# A minibinder for a Chloroflexota D,D-heptose 1,7-bisphosphate phosphatase

The starting design was an 89-residue minibinder with three helices and a long, acidic loop after helix 1. Its target was D,D-heptose 1,7-bisphosphate phosphatase from Chloroflexota, possibly a single domain of the protein. All structures and binding outcomes here were computed, and none was checked by experiment.

Target sequence: MPRAVFIDRDGVICRNRKDHVKDWREFRFLPGALDALARLARTDLRVVIVTNQAVINRGIIPAEMVEEIHRRMVSAIEETGGRVNGVFYCPHQPDEGCDCRKPRPGLLLQAAERLALDLPGSYLIGDAEADMRAGRAVGCHRFLVLTGRGRRQLLRCWLHGERGFTVAPTLGSAVGRILRLESKIGDLLWRREPK

Starting binder sequence: MKKTLKELLAEMERSEENGPFDPNSEDYSDEDEMPDLSEETEEAIEALIEKYMKVEEESEEDDDESIDEYNKKLRKEVKEVLKKELKRQ

Structure prediction before any mutation:
Amino acid sequence: MPRAVFIDRDGVICRNRKDHVKDWREFRFLPGALDALARLARTDLRVVIVTNQAVINRGIIPAEMVEEIHRRMVSAIEETGGRVNGVFYCPHQPDEGCDCRKPRPGLLLQAAERLALDLPGSYLIGDAEADMRAGRAVGCHRFLVLTGRGRRQLLRCWLHGERGFTVAPTLGSAVGRILRLESKIGDLLWRREPK
Amino acid sequence: MKKTLKELLAEMERSEENGPFDPNSEDYSDEDEMPDLSEETEEAIEALIEKYMKVEEESEEDDDESIDEYNKKLRKEVKEVLKKELKRQ
Repeated sequence: MPRAVFIDRDGVICRNRKDHVKDWREFRFLPGALDALARLARTDLRVVIVTNQAVINRGIIPAEMVEEIHRRMVSAIEETGGRVNGVFYCPHQPDEGCDCRKPRPGLLLQAAERLALDLPGSYLIGDAEADMRAGRAVGCHRFLVLTGRGRRQLLRCWLHGERGFTVAPTLGSAVGRILRLESKIGDLLWRREPK
Repeated sequence: MKKTLKELLAEMERSEENGPFDPNSEDYSDEDEMPDLSEETEEAIEALIEKYMKVEEESEEDDDESIDEYNKKLRKEVKEVLKKELKRQ
């Protein structure tokens, strides 16, 4: 089964906004994000974006606008050499009792079913405690980045008892770590194969 | 419900013995429930994070194990700074 890198959108790929990203003009890639995604495209890891988008059910923007933002985001990633194998979002507010809003793992499970993914063999990169909890629920190797909300969320994680994730400064740093881990896996398989 | 720094530090230490919480727990909240910290404590935590970021940036093809040990050291140092804040309160 293929493995994936699950990546949060806000604060990881694009600048986090307190007033939300409401149209494409408000979407800005973080420095180094496009390069990091291009580096991932050189592997066979699936690249899956997972994001909570309560702006939809709060009535701030319609789902069609979020989907247009995502189409333009994917286009920009592909134009710079990246690849996106899926984008999954949750439209719900925290109190709606859904299965998909992080920290619940529903978006990861949906992606795994659709793309036939090996979740314990996969990675998750986010800037928030909700990401760390969702990834732990399905056994992903987790990275908390310090962009977006990450510095404050790191403290929140530790004070709430969440641990066992890797701290990385940026998406680029997390991707660099993943590529080194993937290289070590390849080395182990090579040493077993020569006989 | 806001938790005090004392309660949060106890929970931080408890997780070291009992493991992480159930990710589907109803206790999770999206709201920011962080206690107020003095400027001295916030600056100390930021300095520790900056120190860690420089080590990570200068680390090249080092063993992932040594980087993971540095993550654990950062967590311990942050915990000690928070304990000092609790004594001032």

Below, residues numbered up to 89 belong to the binder, and all higher numbers belong to the target.

Helices 1 and 3 gathered around the target's exposed W158 and L159. The long loop laid Y28 against P103, E129, A130 and R133, and formed salt bridges with R101 and R152. Helix 2 ran from R151 to V167 and P169, while D68 in helix 3 paired with R177. Each design was built on the best one so far, called the baseline, and compared with it.

## Helix 1 and the long loop

For the L8N variant, the predicted binding affinity improved. Position 8, in helix 1, touched L159 as either leucine or the more polar asparagine. Elsewhere, E11 reached H160 and P35 reached L159, while L82 left L159 and R75 came near the like-charged R163. The contacts offered no clear explanation, though the helix may have settled differently. L8N entered the baseline.

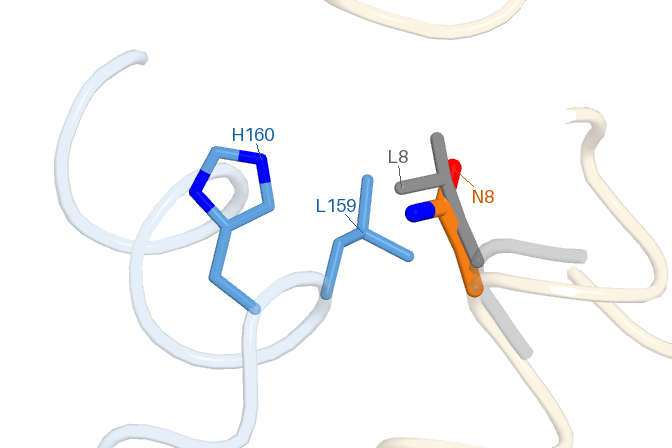
L8N beside target L159 and H160, with the old side chain gray, the new one orange and target residues blue. Throughout, dashed lines are the polar contacts of just the one model drawn; the discussion ignores those that don't recur across predictions.

M34L was assessed next, and the predicted verdict was neutral. The loop methionine had spanned R152, L155, R156 and L159; the shorter, branched leucine kept all but L159. M12 also lost L159, E31 lost its backbone hydrogen bond to R156, and D32 traded contact with R152 for H160. The baseline kept methionine.

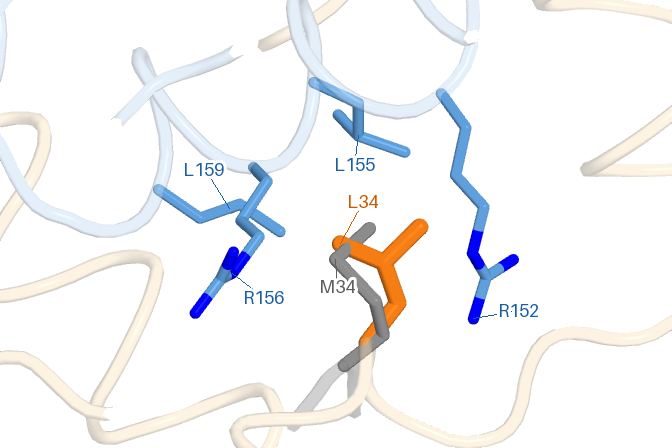
M34L with target R152, L155, R156 and L159.

F21W was expected to make binding neither stronger nor weaker. This loop position hydrogen-bonded to R136 through its backbone, which a larger ring did not alter. The E31 bond to R156 and the D32 salt bridge with R152 disappeared at no evident cost. F21 stayed.

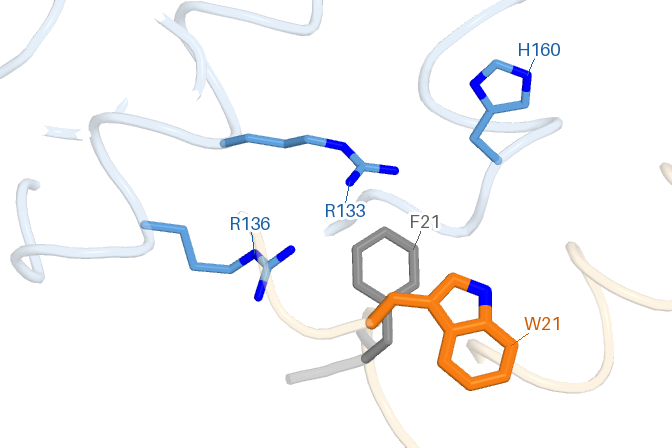
F21W with target R133, R136 and H160.

## Helix 3 and the target strand

The N71Q variant was predicted to be beneficial. In helix 3, asparagine had touched V167 and hydrogen-bonded to its backbone. Glutamine kept those interactions, added a hydrogen bond to the F165 backbone and lay against T166. Its extra methylene probably let the amide reach more of the strand's exposed backbone groups. N71Q was carried forward.

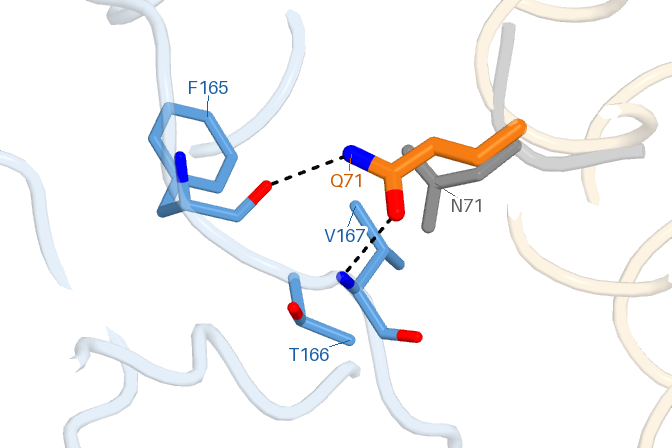
N71Q with target F165, T166 and V167.

## The loops and the helical faces

For Y28W+M34Y+P35N+E61G, the modelled affinity held steady. W28 retained the tyrosine's contacts and extended to R156, but Y34 gave up R152 and R156, keeping L155 and L159. N35 lost the proline's contact with L159, G61 only grazed R180 where glutamate had rested, and P23 left R136 and A137. Gains and losses may have cancelled, or these loop contacts may have mattered little. None of the substitutions was retained.

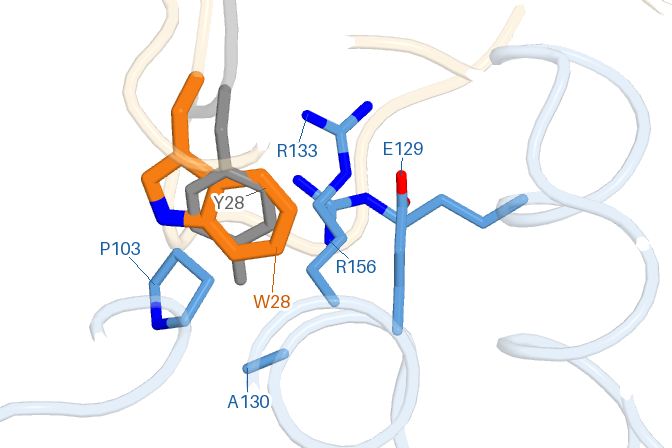
Y28W with target P103, E129, A130, R133 and R156.

E11I+D30E+M53I+E56Y came out as a predicted gain. In helix 2, E56 had touched only P169, whereas tyrosine covered A168, P169 and S173. Nearby, I53 kept the methionine's contacts with L146 and P169 but dropped R151. In helix 1, I11 stayed against H160 and lost G161. E30 preserved the aspartate's contact with P94 and salt bridge with R101. New hydrogen bonds joined N8 to the L159 backbone and the S15 backbone to R163.

An aromatic ring plausibly suited the largely nonpolar patch around P169 better than a carboxylate, but no substitution was tested alone, so the credit belonged to the set. All four joined the baseline.

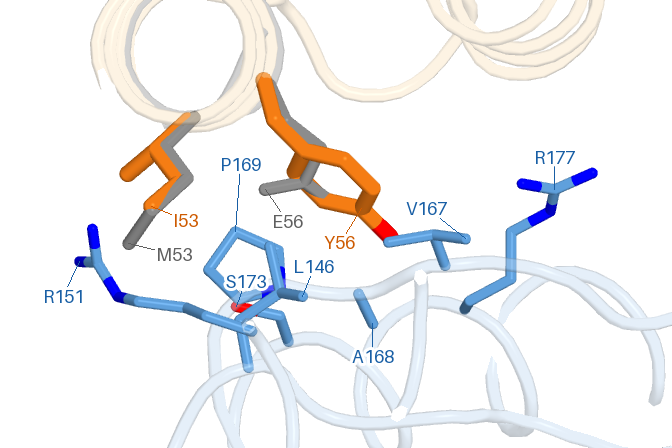
E56Y and M53I with target residues including L146, R151, A168, P169 and S173.

## The rim of the interface

There was reason to expect that P20T left binding unchanged. The loop proline had leaned on R136, and threonine made no lasting target contact. That suggested the proline's contact contributed little. The baseline was unchanged.

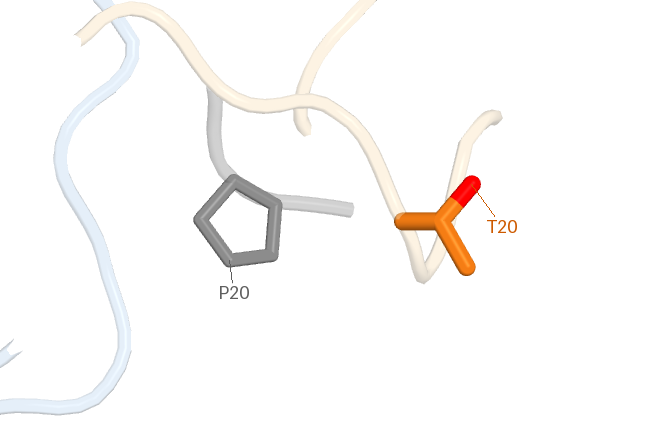
P20T, with the old binder overlaid on the new pose and no target residue near enough to draw.

The K3F variant was computed to be inconsequential. Neither lysine nor phenylalanine engaged the target consistently from this spot near the N terminus, so the new ring had nothing on the target to cover. K3 stayed.

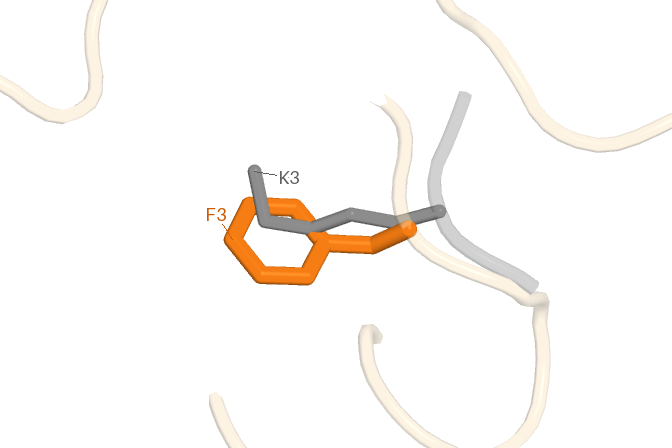
K3F, with no target residue near enough to draw.

## Around W158, L159 and R151

With M12Y+D22N+E50N+E57R, the predicted affinity stayed level. Y12 sat against W158 and L159 as methionine had, and position 22 only brushed R136 in either form. N50 replaced a salt bridge to R151 with a hydrogen bond, and R57 lost the glutamate's faint contact with P169. F21 gained side-on contact with R136, while S15 no longer rested against R163. The main contacts were mostly replaced by similar ones, which may explain the result. The set was not adopted.

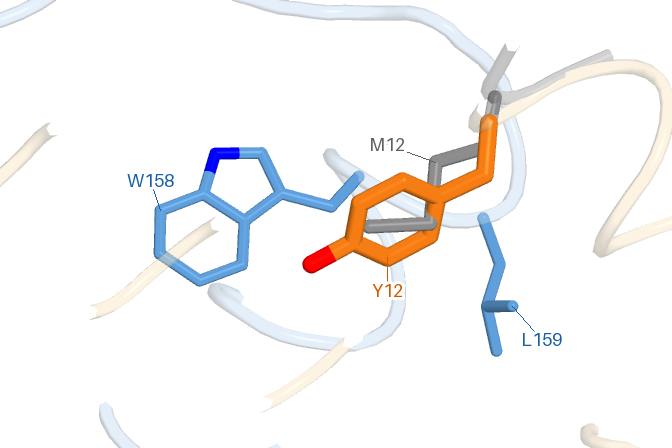
M12Y with target W158 and L159.

For M12Y+Y28V+E30M+I49Y, the computed verdict was neutral. The loop rearranged: V28 moved to H160, and M30 took over the tyrosine's site on P103, E129, A130 and R133. Position 30 thereby gave up P94 and the R101 salt bridge, but took over the backbone hydrogen bond to R156 from S29. Y12 again matched methionine. In helix 2, Y49 kept the isoleucine's contact with R151, bonded to its backbone and reached L154. N8 lost its hydrogen bond and S15 no longer lay against R163.

The exchange suggested that the P103 site could accept different bulky side chains, even from different loop positions. The baseline stood.

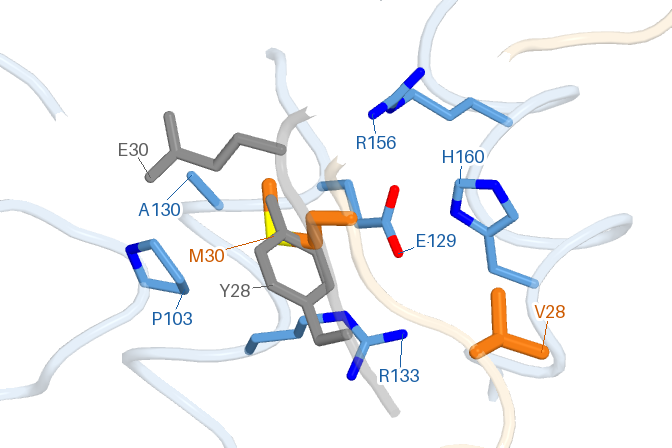
E30M and Y28V with target P103, E129, A130, R133, R156 and H160, the old binder overlaid on the new pose.

M34L, applied to the current baseline, was expected to neither strengthen nor weaken binding. Leucine again held R152, L155 and R156 without reaching L159. This time L82 moved against L159, and N8 lost its hydrogen bond there. With the same outcome in both backgrounds, methionine's extra reach appeared dispensable, though M34 remained.

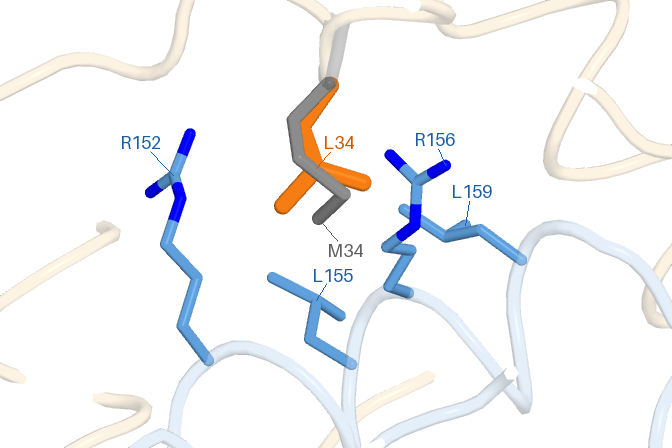
M34L with target R152, L155, R156 and L159.

## Helix 2 and its neighbours

Y52F proved inconsequential in the prediction. Removing the hydroxyl eliminated a hydrogen bond to the V167 backbone, but the ring stayed against V167 and also met L146. The nonpolar contact therefore seemed enough at this helix 2 position. Y52 was kept.

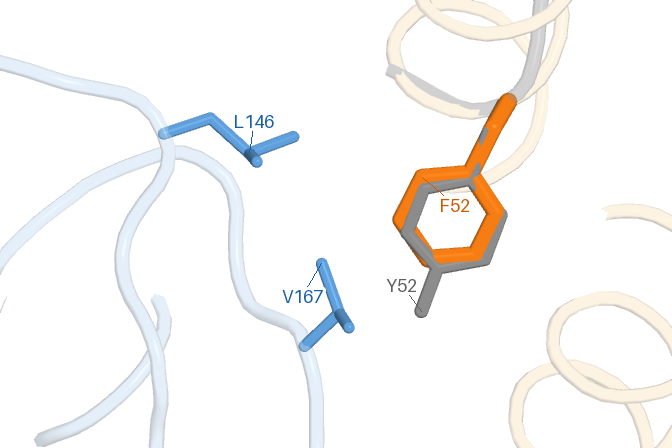
Y52F with target L146 and V167.

For the E42Y variant, the expected affinity held steady. Glutamate, early in helix 2, had made no stable target contact, and tyrosine only skimmed R152 and L155. That was probably too little contact to matter, and E42 stayed.

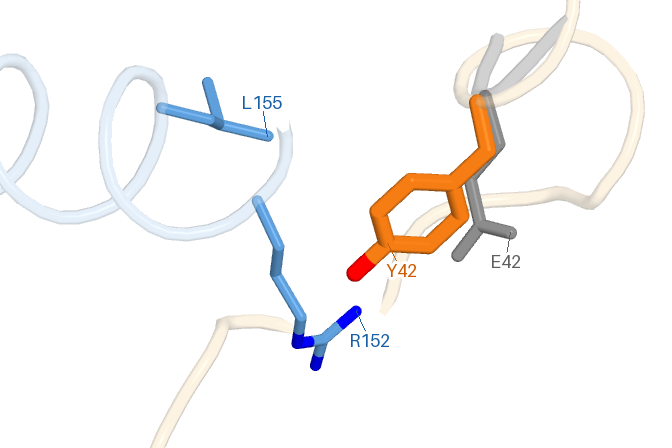
E42Y with target R152 and L155.

D27L+Y52N+D68N+Q71N came out as a predicted loss. N52 lost both the ring contact and the hydrogen bond with V167. N71 still touched V167, but no longer reached T166 or bonded to the strand backbone. N68 gave up the salt bridge with R177 and only grazed T166, while position 27 remained marginal to R133. D64 also lost its salt bridge with R180, and S15 no longer lay against R163. In return, S15 bonded to G161, G19 bonded to R163, I67 met R177, and R75 moved away from R163.

Weaker attachment along the strand and to the nearby arginines was the likely cause. Reversing the favorable N71Q probably contributed, but the individual effects could not be separated. The set was dropped.

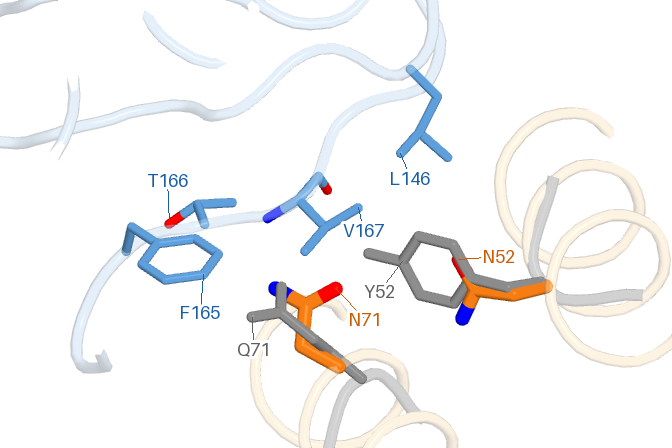
Q71N and Y52N with target L146, F165, T166 and V167.

There was reason to expect that E50I made binding neither stronger nor weaker. Isoleucine could not maintain the glutamate's salt bridge and hardly reached R151. Together with the neutral design containing E50N, this suggested that the ion pair was optional, perhaps because E46 also paired with R151 in the baseline. E50 stayed.

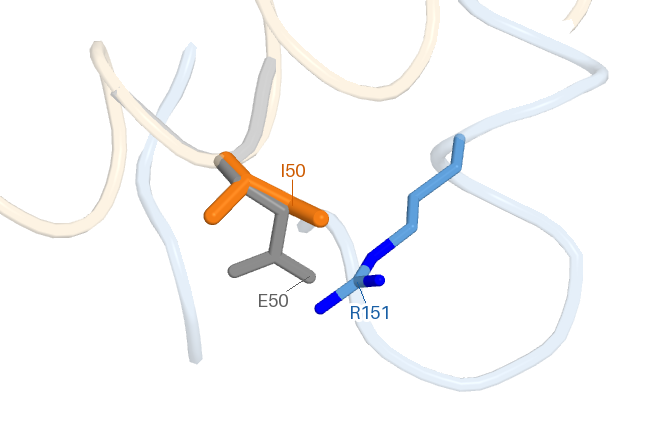
E50I with target R151.

The E42W variant was predicted to be inconsequential. Tryptophan settled against R152 and L155, which glutamate had not engaged and tyrosine had only skimmed. However, M34 lost its contact with R152, so the ring may partly have replaced an existing interaction. The substitution was not adopted.

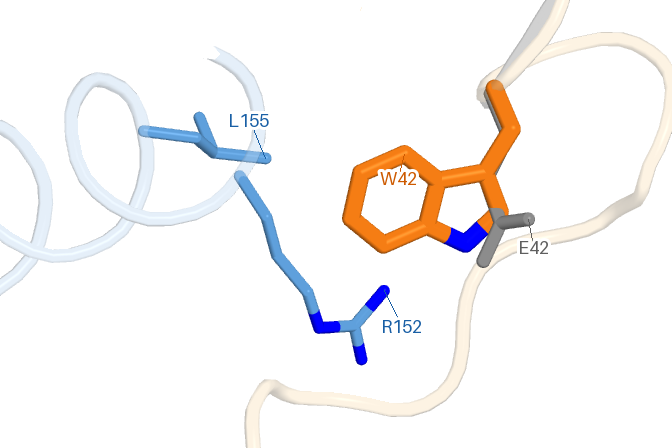
E42W with target R152 and L155.

## The loop beside R136

For the P20A variant, the modelled affinity did not shift. Like threonine, alanine lost the proline's contact with R136 and found no stable replacement. Neither that contact nor proline's rigidity appeared necessary. P20 stayed.

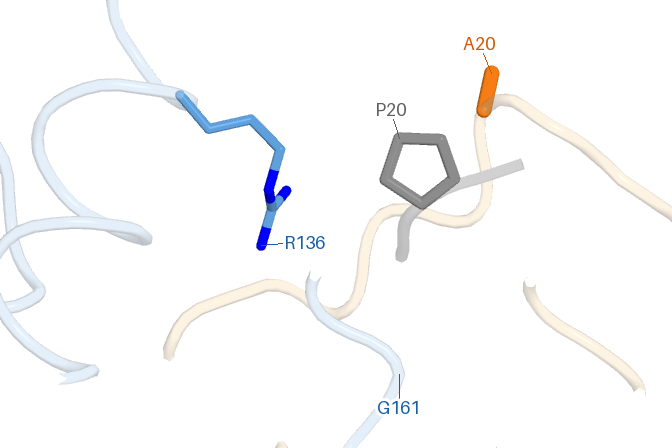
P20A with target R136 and G161.

## The resulting design

The best design carried L8N+E11I+D30E+M53I+E56Y+N71Q. It was predicted to bind far better than the starting design, and its interface was modelled with confidence.

Final binder sequence: MKKTLKENLAIMERSEENGPFDPNSEDYSEEDEMPDLSEETEEAIEALIEKYIKVYEESEEDDDESIDEYQKKLRKEVKEVLKKELKRQ

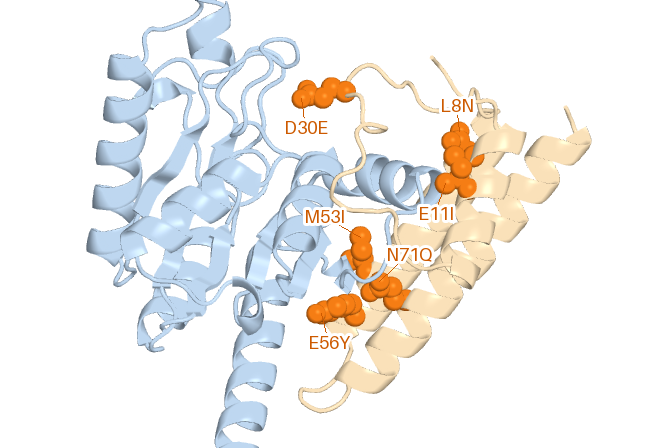
The whole final complex, with the target pale blue, the binder pale orange and side chains that differ from the start as orange spheres.

## What the target favored

The predictions most clearly favored a well-engaged F165–P169 stretch. Position 71 did better with glutamine, whose amide reached the F165 and V167 backbone. Position 52 accepted either tyrosine or phenylalanine against V167. Isoleucine at 53 and tyrosine at 56 covered the surface around P169, although their support came only from a combined design.

Around W158 and L159, the best design used M12, M34, L74 and V78 for nonpolar contact, with I11 beside H160. Position 8 favored asparagine over leucine, for unclear reasons. In the long loop, a bulky side chain filled the P103 site, and acidic D64 and D68 in helix 3 matched R177 and R180.

The change to avoid was stripping the ring at 52, the longer amide at 71 and the charge at 68 together, as in the design predicted to bind worse. New aromatic groups at 3, 21 and 42 brought no predicted benefit, while the proline at 20 and the salt bridge from 50 appeared dispensable.